# Designing a minibinder against ribosomal protein bS6

The target is bS6, a protein of the small ribosomal subunit, here from Armatimonadota. The site spans a β-sheet face and the loops and helices around it.

Target sequence: MATAYEAIYIVDASLAEDQVKAIIEKYAGVITKSNGSVEDTDIWDPRKLAYEIKGHREGRYIVVNFLSDAACKNELDRIFRISDDVIRHMIVKQDPKADRFPSKTRAAEQERREREAAARAAAAPLAPQPVTDLGSASDDEEEAAPEAETTEE

The starting binder is a helical protein of 81 residues: QSLFERFLKKFRETFPNASERILEKFANVVLQQKEYLKKNGELSEEEIKALVELLKVYFMRSSGVKDEEKATKLFKELFMQ

Predicted structure:
Amino acid sequence: MATAYEAIYIVDASLAEDQVKAIIEKYAGVITKSNGSVEDTDIWDPRKLAYEIKGHREGRYIVVNFLSDAACKNELDRIFRISDDVIRHMIVKQDPKADRFPSKTRAAEQERREREAAARAAAAPLAPQPVTDLGSASDDEEEAAPEAETTEE
Amino acid sequence: QSLFERFLKKFRETFPNASERILEKFANVVLQQKEYLKKNGELSEEEIKALVELLKVYFMRSSGVKDEEKATKLFKELFMQ
């Protein structure tokens, strides 16, 4: 019986990209060797931890969505618990009706909006403003800046 | 009233503008993690703090909520109760 799970684990933020990739492949291998299937892996940018955990003040979060039985999930949990390279982990059983990738859904929507904005900007003629005074529109950030939401919705 | 419904009520009260589906997900996530800690005897204050940090980050990225202090307070309350 295959169930949807999500594992979130934190590794040392100072690891090089190749080291992070090796760790991701290691735990994906645990899943596949236990007859599970990885649906998605998401790597977050390094961020500060609210407090030091196992001697680390920053961490890099890795999110894995996978399908497996409980035995596979339990084996992954066991290996995370004894691992030296995982600062903290959590495994969650997913609700079949829930959005299983809400952060990726949000990121995808933001990316789409950025593409549409870029296409719109590329289609627009250049502003008719005089070019010579300082500037290129040394737009003084009129507070319109508050509307420049580069974050997702 | 079930434990899930009490957690969900706390989420709704704390973040009334967040997506209902995400609040339901995270009420369930909290329930799962409390049961996990109970089963594994991982009830130390340090372990709970580490889990709260991870859950807070996961929740904020999933929901778009920006108020980190409020999220920290909610998750600590749910796990310490």
């Amino acid at each position: 019986m295959a169930t949807a799970y999500e594992a979130i684990y934190i590794v040392d933020a100072s690891l090089a990209e190749d080291q992070v990739k090796a760790i991701i492949e290691k735990y994906a291998g645990v899943i596949t060797k236990s007859n599970g299937s990885v649906e998605d892996t998401d790597i977050w940018d390094p961020r500060k931890l609210a407090y030091e955990i196992k001697g680390h003040r920053e961490g890099r979060y890795i999110v894995v969505n996978f399908l497996s039985d409980a035995a596979c999930k339990n084996e992954l949990d066991r290996i995370f618990r004894i691992s030296d390279d995982v600062i903290r982990h959590m495994i969650v059983k997913q609700d079949p009706k829930a959005d299983r990738f809400p952060s990726k859904t949000r990121a995808a929507e933001q990316e789409r909006r950025e593409r549409e904005a870029a296409a719109r900007a590329a289609a627009a003629p250049l502003a008719p403003q005089p070019v010579t005074d300082l500037g290129s529109a040394s737009d003084d950030e009129e507070e319109a800046a508050p509307e420049a939401e580069t974050t997702e919705e | 009233q079930s434990l899930f419904e009490r957690f969900l009520k706390k989420f709704r009260e704390t973040f009334p503008n967040a997506s209902e589906r995400i609040l339901e997900k995270f009420a369930n996530v909290v329930l799962q993690q409390k049961e996990y800690l109970k089963k594994n005897g991982e009830l130390s204050e340090e372990e709970i703090k580490a889990l709260v940090e991870l859950l807070k980050v996961y929740f904020m990225r999933s929901s778009g909520v920006k108020d980190e202090e409020k999220a920290t307070k909610l998750f600590k309350e749910l796990f310490m109760q």

All structures and binding effects here are model predictions, not experimental findings. Each mutant is made from the baseline, the best design so far, and compared with it. Mutations always refer to the binder.

## Helix 3 and the sheet face

With L51M/S62A, predicted affinity is lower, so the baseline stays. L51 packs against target M90 and S62 against target P102, whereas M51 and A62 only graze the target. The binder shifts and loses its K25 salt bridge to target E6 and backbone hydrogen bonds to target Y51. Either mutation could be responsible.

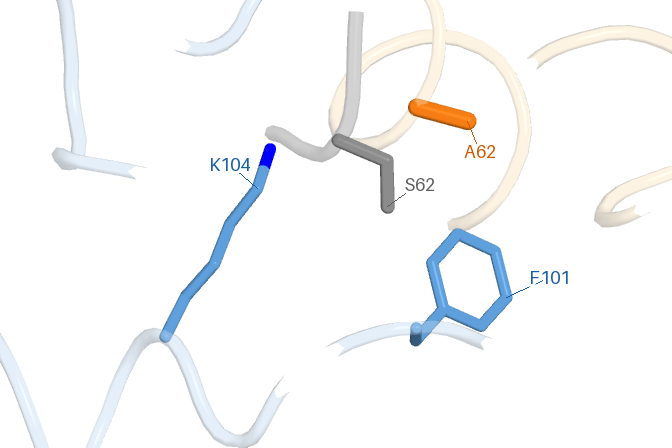
S62A near target F101 and K104, with the old binder overlaid on the new pose (old side chain gray, new orange, target residues blue). Throughout, dashed lines are the polar contacts of just the one model drawn; the text counts only contacts that most of the models share.

A50D/L55E/Y58V/G64S is expected to be a far weaker binder. The model cannot place it reliably. In the baseline, binder A50 lies against target R88, L55 covers target M90, and Y58 packs on target I8 and M90 while hydrogen bonding to E6. Adding charges and removing the ring plausibly spoils this largely nonpolar patch.

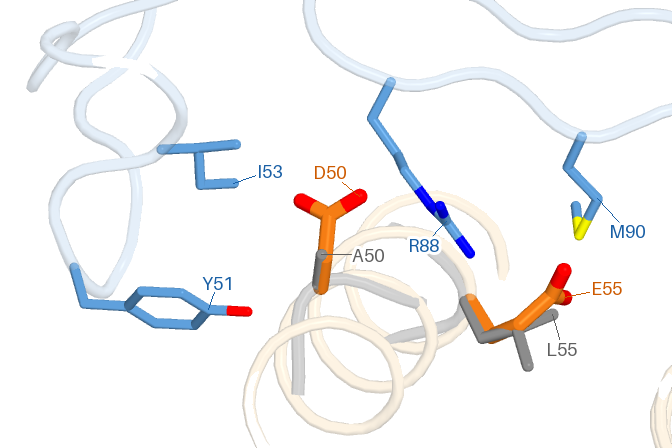
A50D and L55E overlaid on the baseline pose, with target Y51, I53, R88 and M90.

The modelled interface deteriorates sharply with N28M/Q32L/E42Y/L55D, which has no dependable pose. Leucine lacks the amide that lets Q32 hydrogen bond to the backbone of target K93, and tyrosine cannot replace the E42 salt bridge to target R81. Position 55 again becomes acidic, though its share of the damage is not isolated.

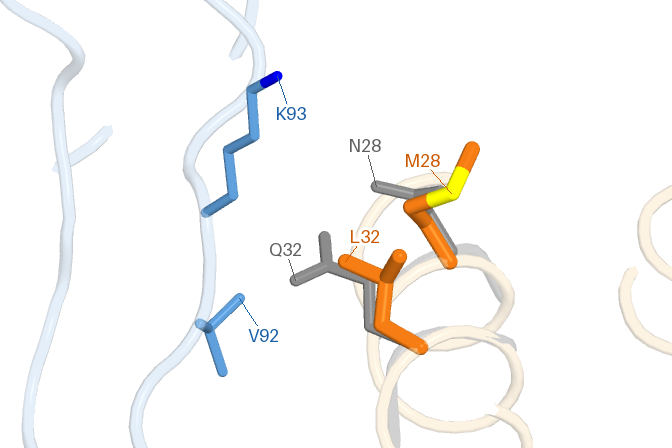
Q32L and N28M overlaid on the baseline pose, with target V92 and K93.

## Polar contacts around the sheet

R21I/E42L/K49L/Y58W leaves predicted affinity about the same and is not kept. The binder shifts, losing the R21 hydrogen bond to the backbone of target K97 and the E42 salt bridge. W58 gives up tyrosine's hydrogen bond to target E6, but retains its packing and reaches target W44. The larger ring may offset the polar losses.

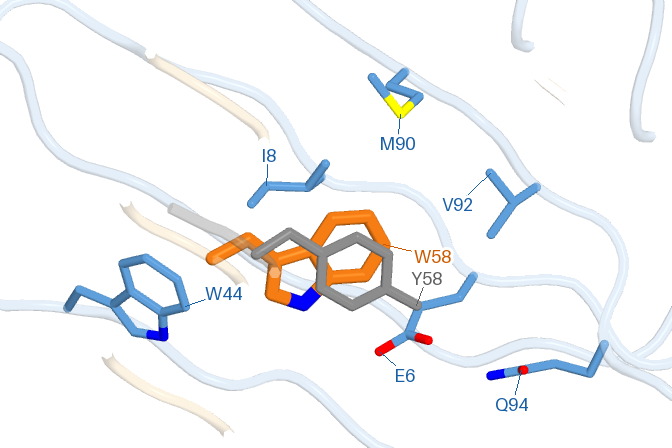
Y58W with target E6, I8, W44 and M90.

By the model, R21K/E53D is about as likely to bind as the baseline, which stays. K21 only brushes target K97. The shorter D53 still hydrogen bonds to the backbone of target A50 but no longer packs on target Y51, suggesting that glutamate's full length is unnecessary.

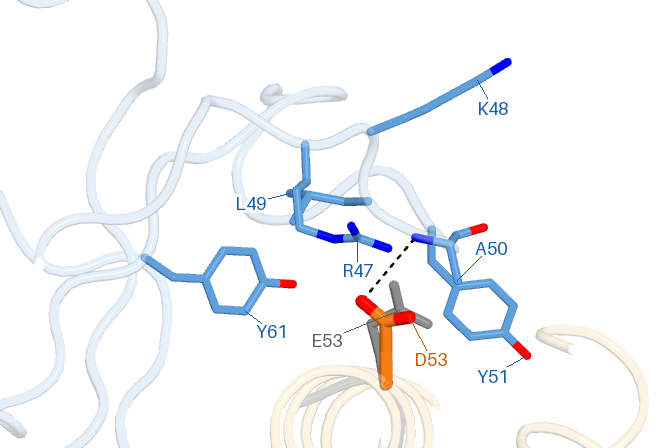
E53D with target L49, A50, Y51 and Y61.

Q33R/L37Y/E42R/K66E is predicted to diminish binding and is set aside. R33 still touches target M90 but loses glutamine's hydrogen bond to the backbone of target I91. R42 cannot pair with target R81, and Y37 and E66 make no lasting contact. As the pose moves, binder Y36 also loses its hydrogen bond to target D77, so the cost may be cumulative.

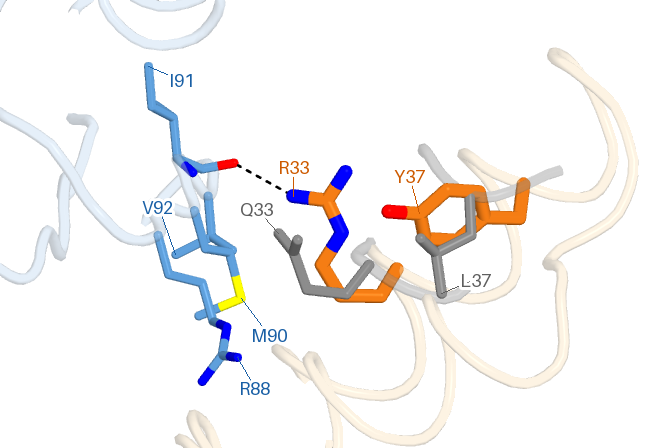
Q33R and L37Y with target R88, M90, I91 and V92.

## Target M90 and its surroundings

For L55K alone, predicted affinity is much lower. The leucine resting on target M90 becomes a charged residue, and no convincing pose remains. Since both mutants with an acid here fare similarly, the likely lesson is that this position tolerates neither charge. L55 stays.

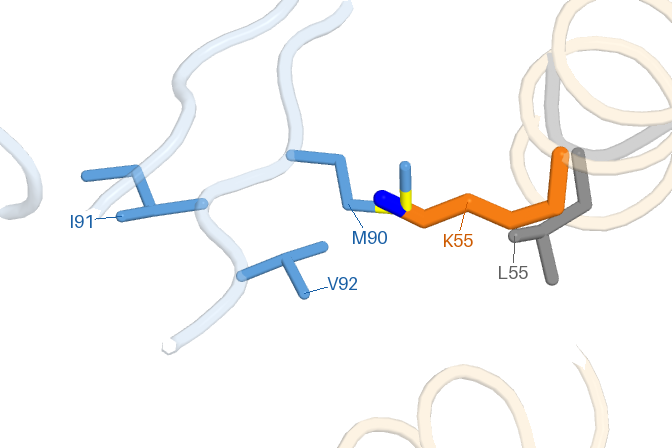
L55K overlaid on the baseline pose, with target M90, I91 and V92.

K25N/Q32Y/Y36N/E53F is far less likely to bind, by the model. Its placement is uncertain. It replaces side chains that make polar contacts with target E6, K93, D77, R81 and A50, all at once, so no single loss can be blamed.

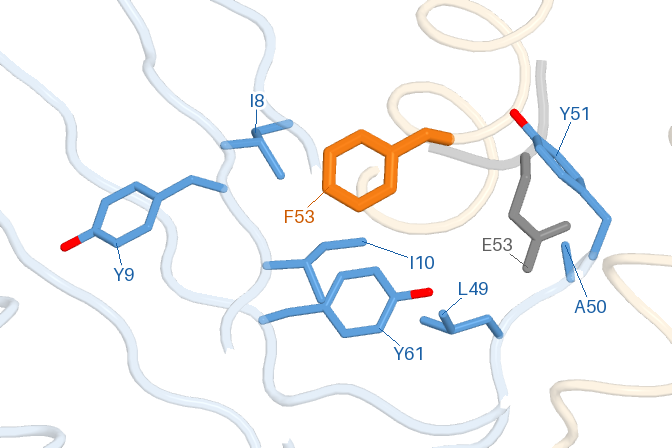
E53F overlaid on the baseline pose, with target L49, A50, Y51 and Y61.

## Along helix 2

N28I leaves the modelled interface about as good as before and is not adopted. N28 only skims target K93, and isoleucine finds no partner. Binder Q32 loses its hold on that lysine while binder E68 gains a salt bridge to target R47, perhaps an even trade.

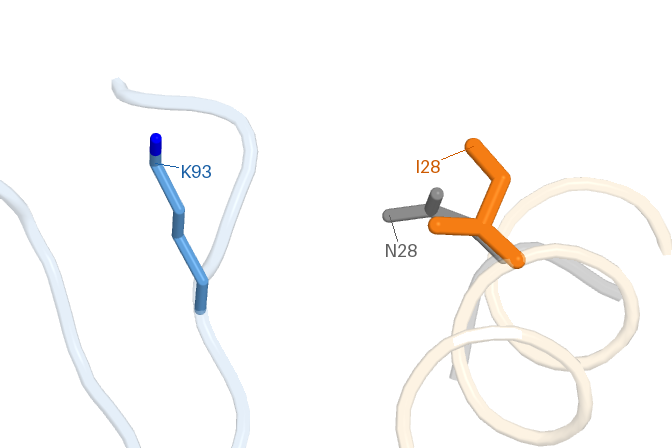
N28I beside target K93.

K25Y/N40Y is predicted to boost binding and becomes the baseline. Y25 trades the salt bridge to target E6 for a hydrogen bond to target Q94 and packing on P102. Tyrosine suits such a spot, offering a flat ring to proline and a hydroxyl to a polar neighbour. Y40 packs on target R81, as N40 does. The new contacts point toward Y25, but neither mutation is tested alone.

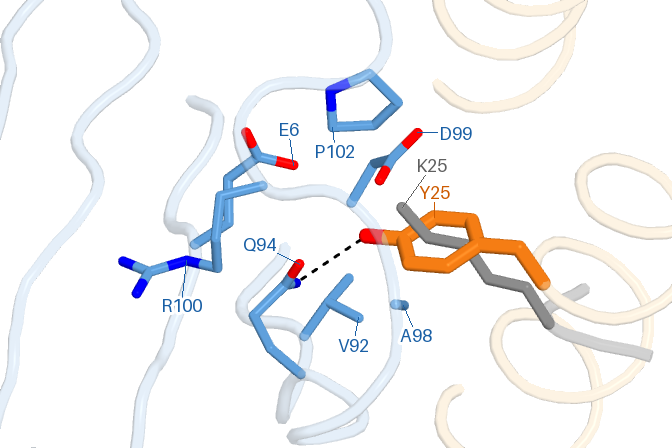
K25Y with target E6, V92, Q94 and P102.

With Y25M/N28Q/L37I/S63V, predicted affinity is far lower, and the baseline stands. M25 touches target F101 in place of Q94 and P102. The backbone hydrogen bond from position 63 to target R106 disappears, and in the shifted pose binder Q33 releases target I91. This fits a useful role for Y25 without proving it.

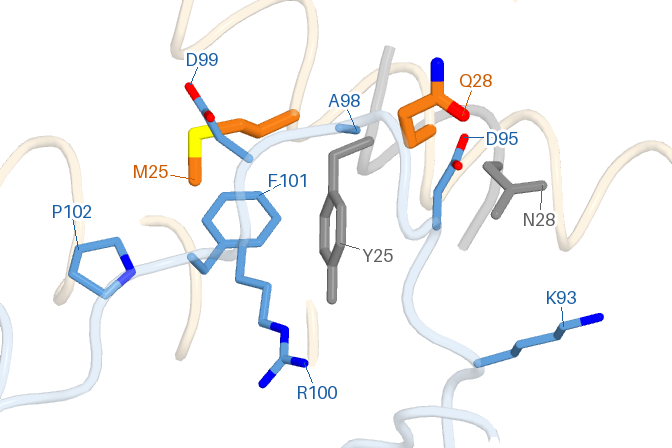
Y25M and N28Q with target K93, F101 and P102.

## The target loop from W44 to I53

The modelled interface improves with V57G, which is carried forward. Valine packs against target W44, R47 and Y61, while glycine hardly reaches them. However, the backbone at binder positions 53 and 54 now hydrogen bonds to target Y61. Glycine usually destabilizes a helix, but here removing the side chain probably lets the helix sit closer.

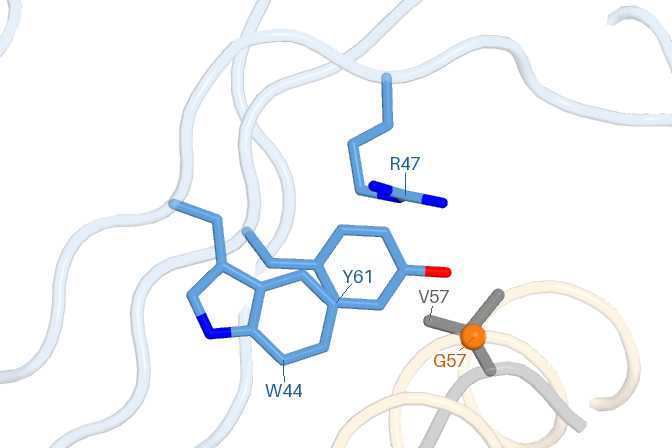
V57G with target W44, R47 and Y61.

L3M/E53T/K56L/F79L is expected to be a stronger binder and becomes the baseline. T53 keeps glutamate's packing on target L49 and I53, but hydrogen bonds to the backbone of target Y51 instead of A50. A compact polar residue seems to suit this loop. L56, like K56, only grazes target A50, while positions 3 and 79 stay off the interface. Binder T72 gains packing on target Y51. The benefit belongs to the whole set.

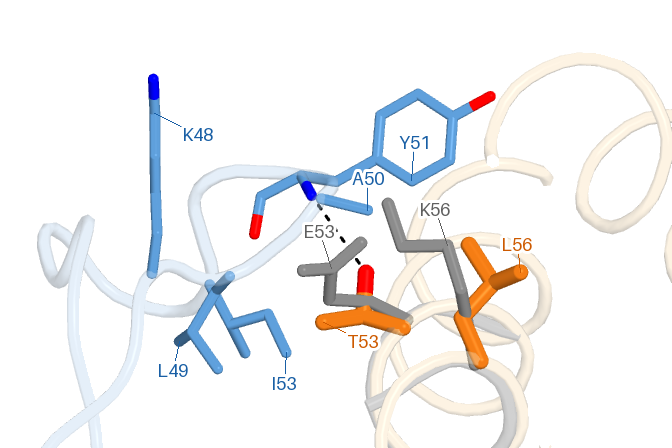
E53T and K56L with target L49, A50, Y51 and I53.

K49Y/V52F makes little difference to predicted affinity and is not retained. Packing on target Y51 passes from binder position 49 to F52. The pose shifts, restoring binder L51's contact with target M90 but breaking the T53 hydrogen bond to the backbone of target Y51. Gains and losses appear to cancel.

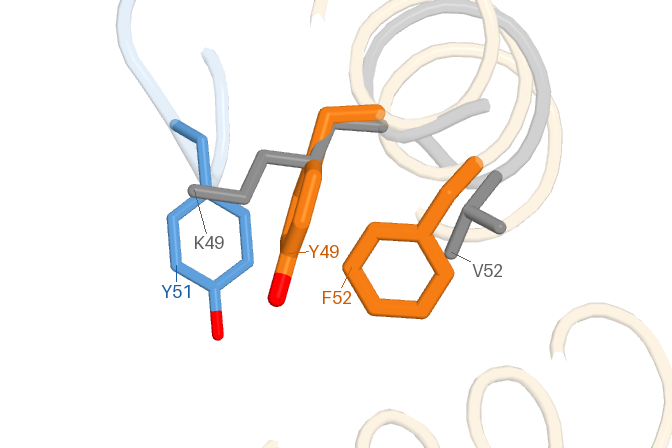
V52F and K49Y beside target Y51.

By the model, E68A is about equally likely to bind, so E68 stays. The glutamate only brushes target A50, and alanine makes no steady contact, consistent with a peripheral position.

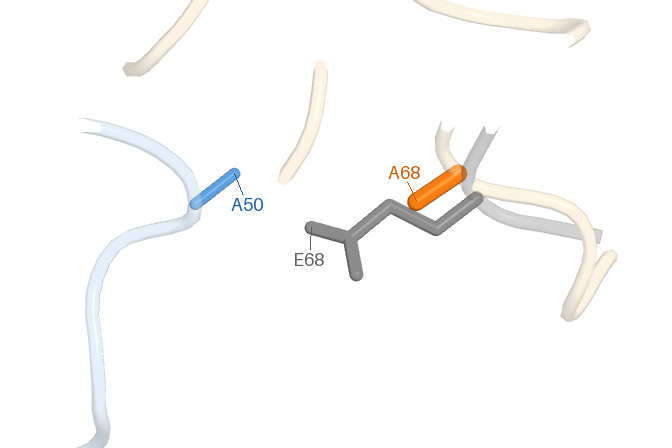
E68A near target A50.

Y40N/R61K leaves predicted binding essentially unchanged and is not kept. N40 still packs on target R81, suggesting that the ring is dispensable. Binder K61 keeps the packing on target W44, avoids arginine's close approach to the like-charged target R47, and adds a backbone hydrogen bond to target R106. These apparent gains bring no clear benefit.

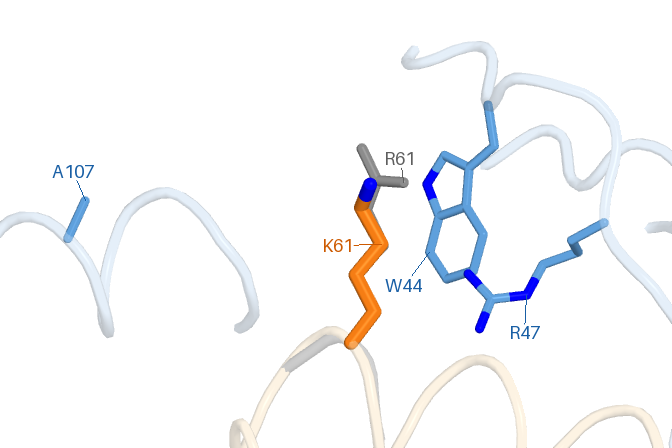
R61K with target W44, R47 and A107.

## The whole interface

The best design carries L3M/K25Y/N40Y/E53T/K56L/V57G/F79L. It has a confidently modelled interface and is expected to be a much stronger binder than the start.

Final sequence: QSMFERFLKKFRETFPNASERILEYFANVVLQQKEYLKKYGELSEEEIKALVTLLLGYFMRSSGVKDEEKATKLFKELLMQ

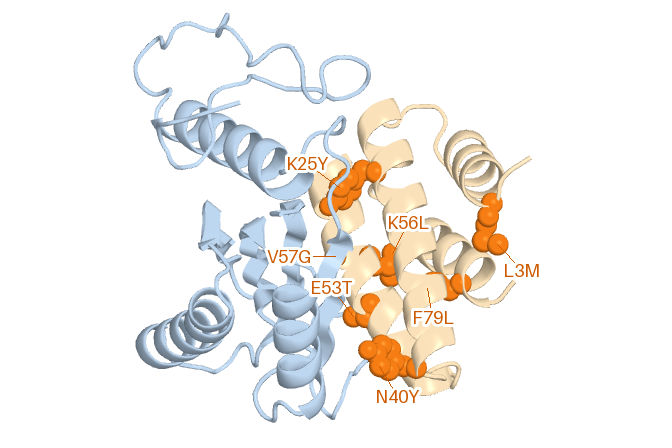
The final complex, with the target pale blue, the binder pale orange and the side chains that differ from the start as orange spheres.

The predictions favor a nonpolar centre over target I8, I10 and M90, supplied by binder V29, L54, L55 and an aromatic residue at 58. Beside the target loop, they favor glycine at binder position 57 and, less certainly, a compact polar residue at 53, with the backbone close enough to hydrogen bond to target Y61.

Along helix 2, the favored design uses Y25 against target Q94 and P102, Q32 and Q33 against the backbone of target K93 and I91, and Y36 against target D77 and R81. These are supported only by mutants with several changes. Binder positions 21, 28, 40 and 68 appear more tolerant. Above all, the predictions argue against charge at position 55, and they also disfavor removing several polar anchors at once.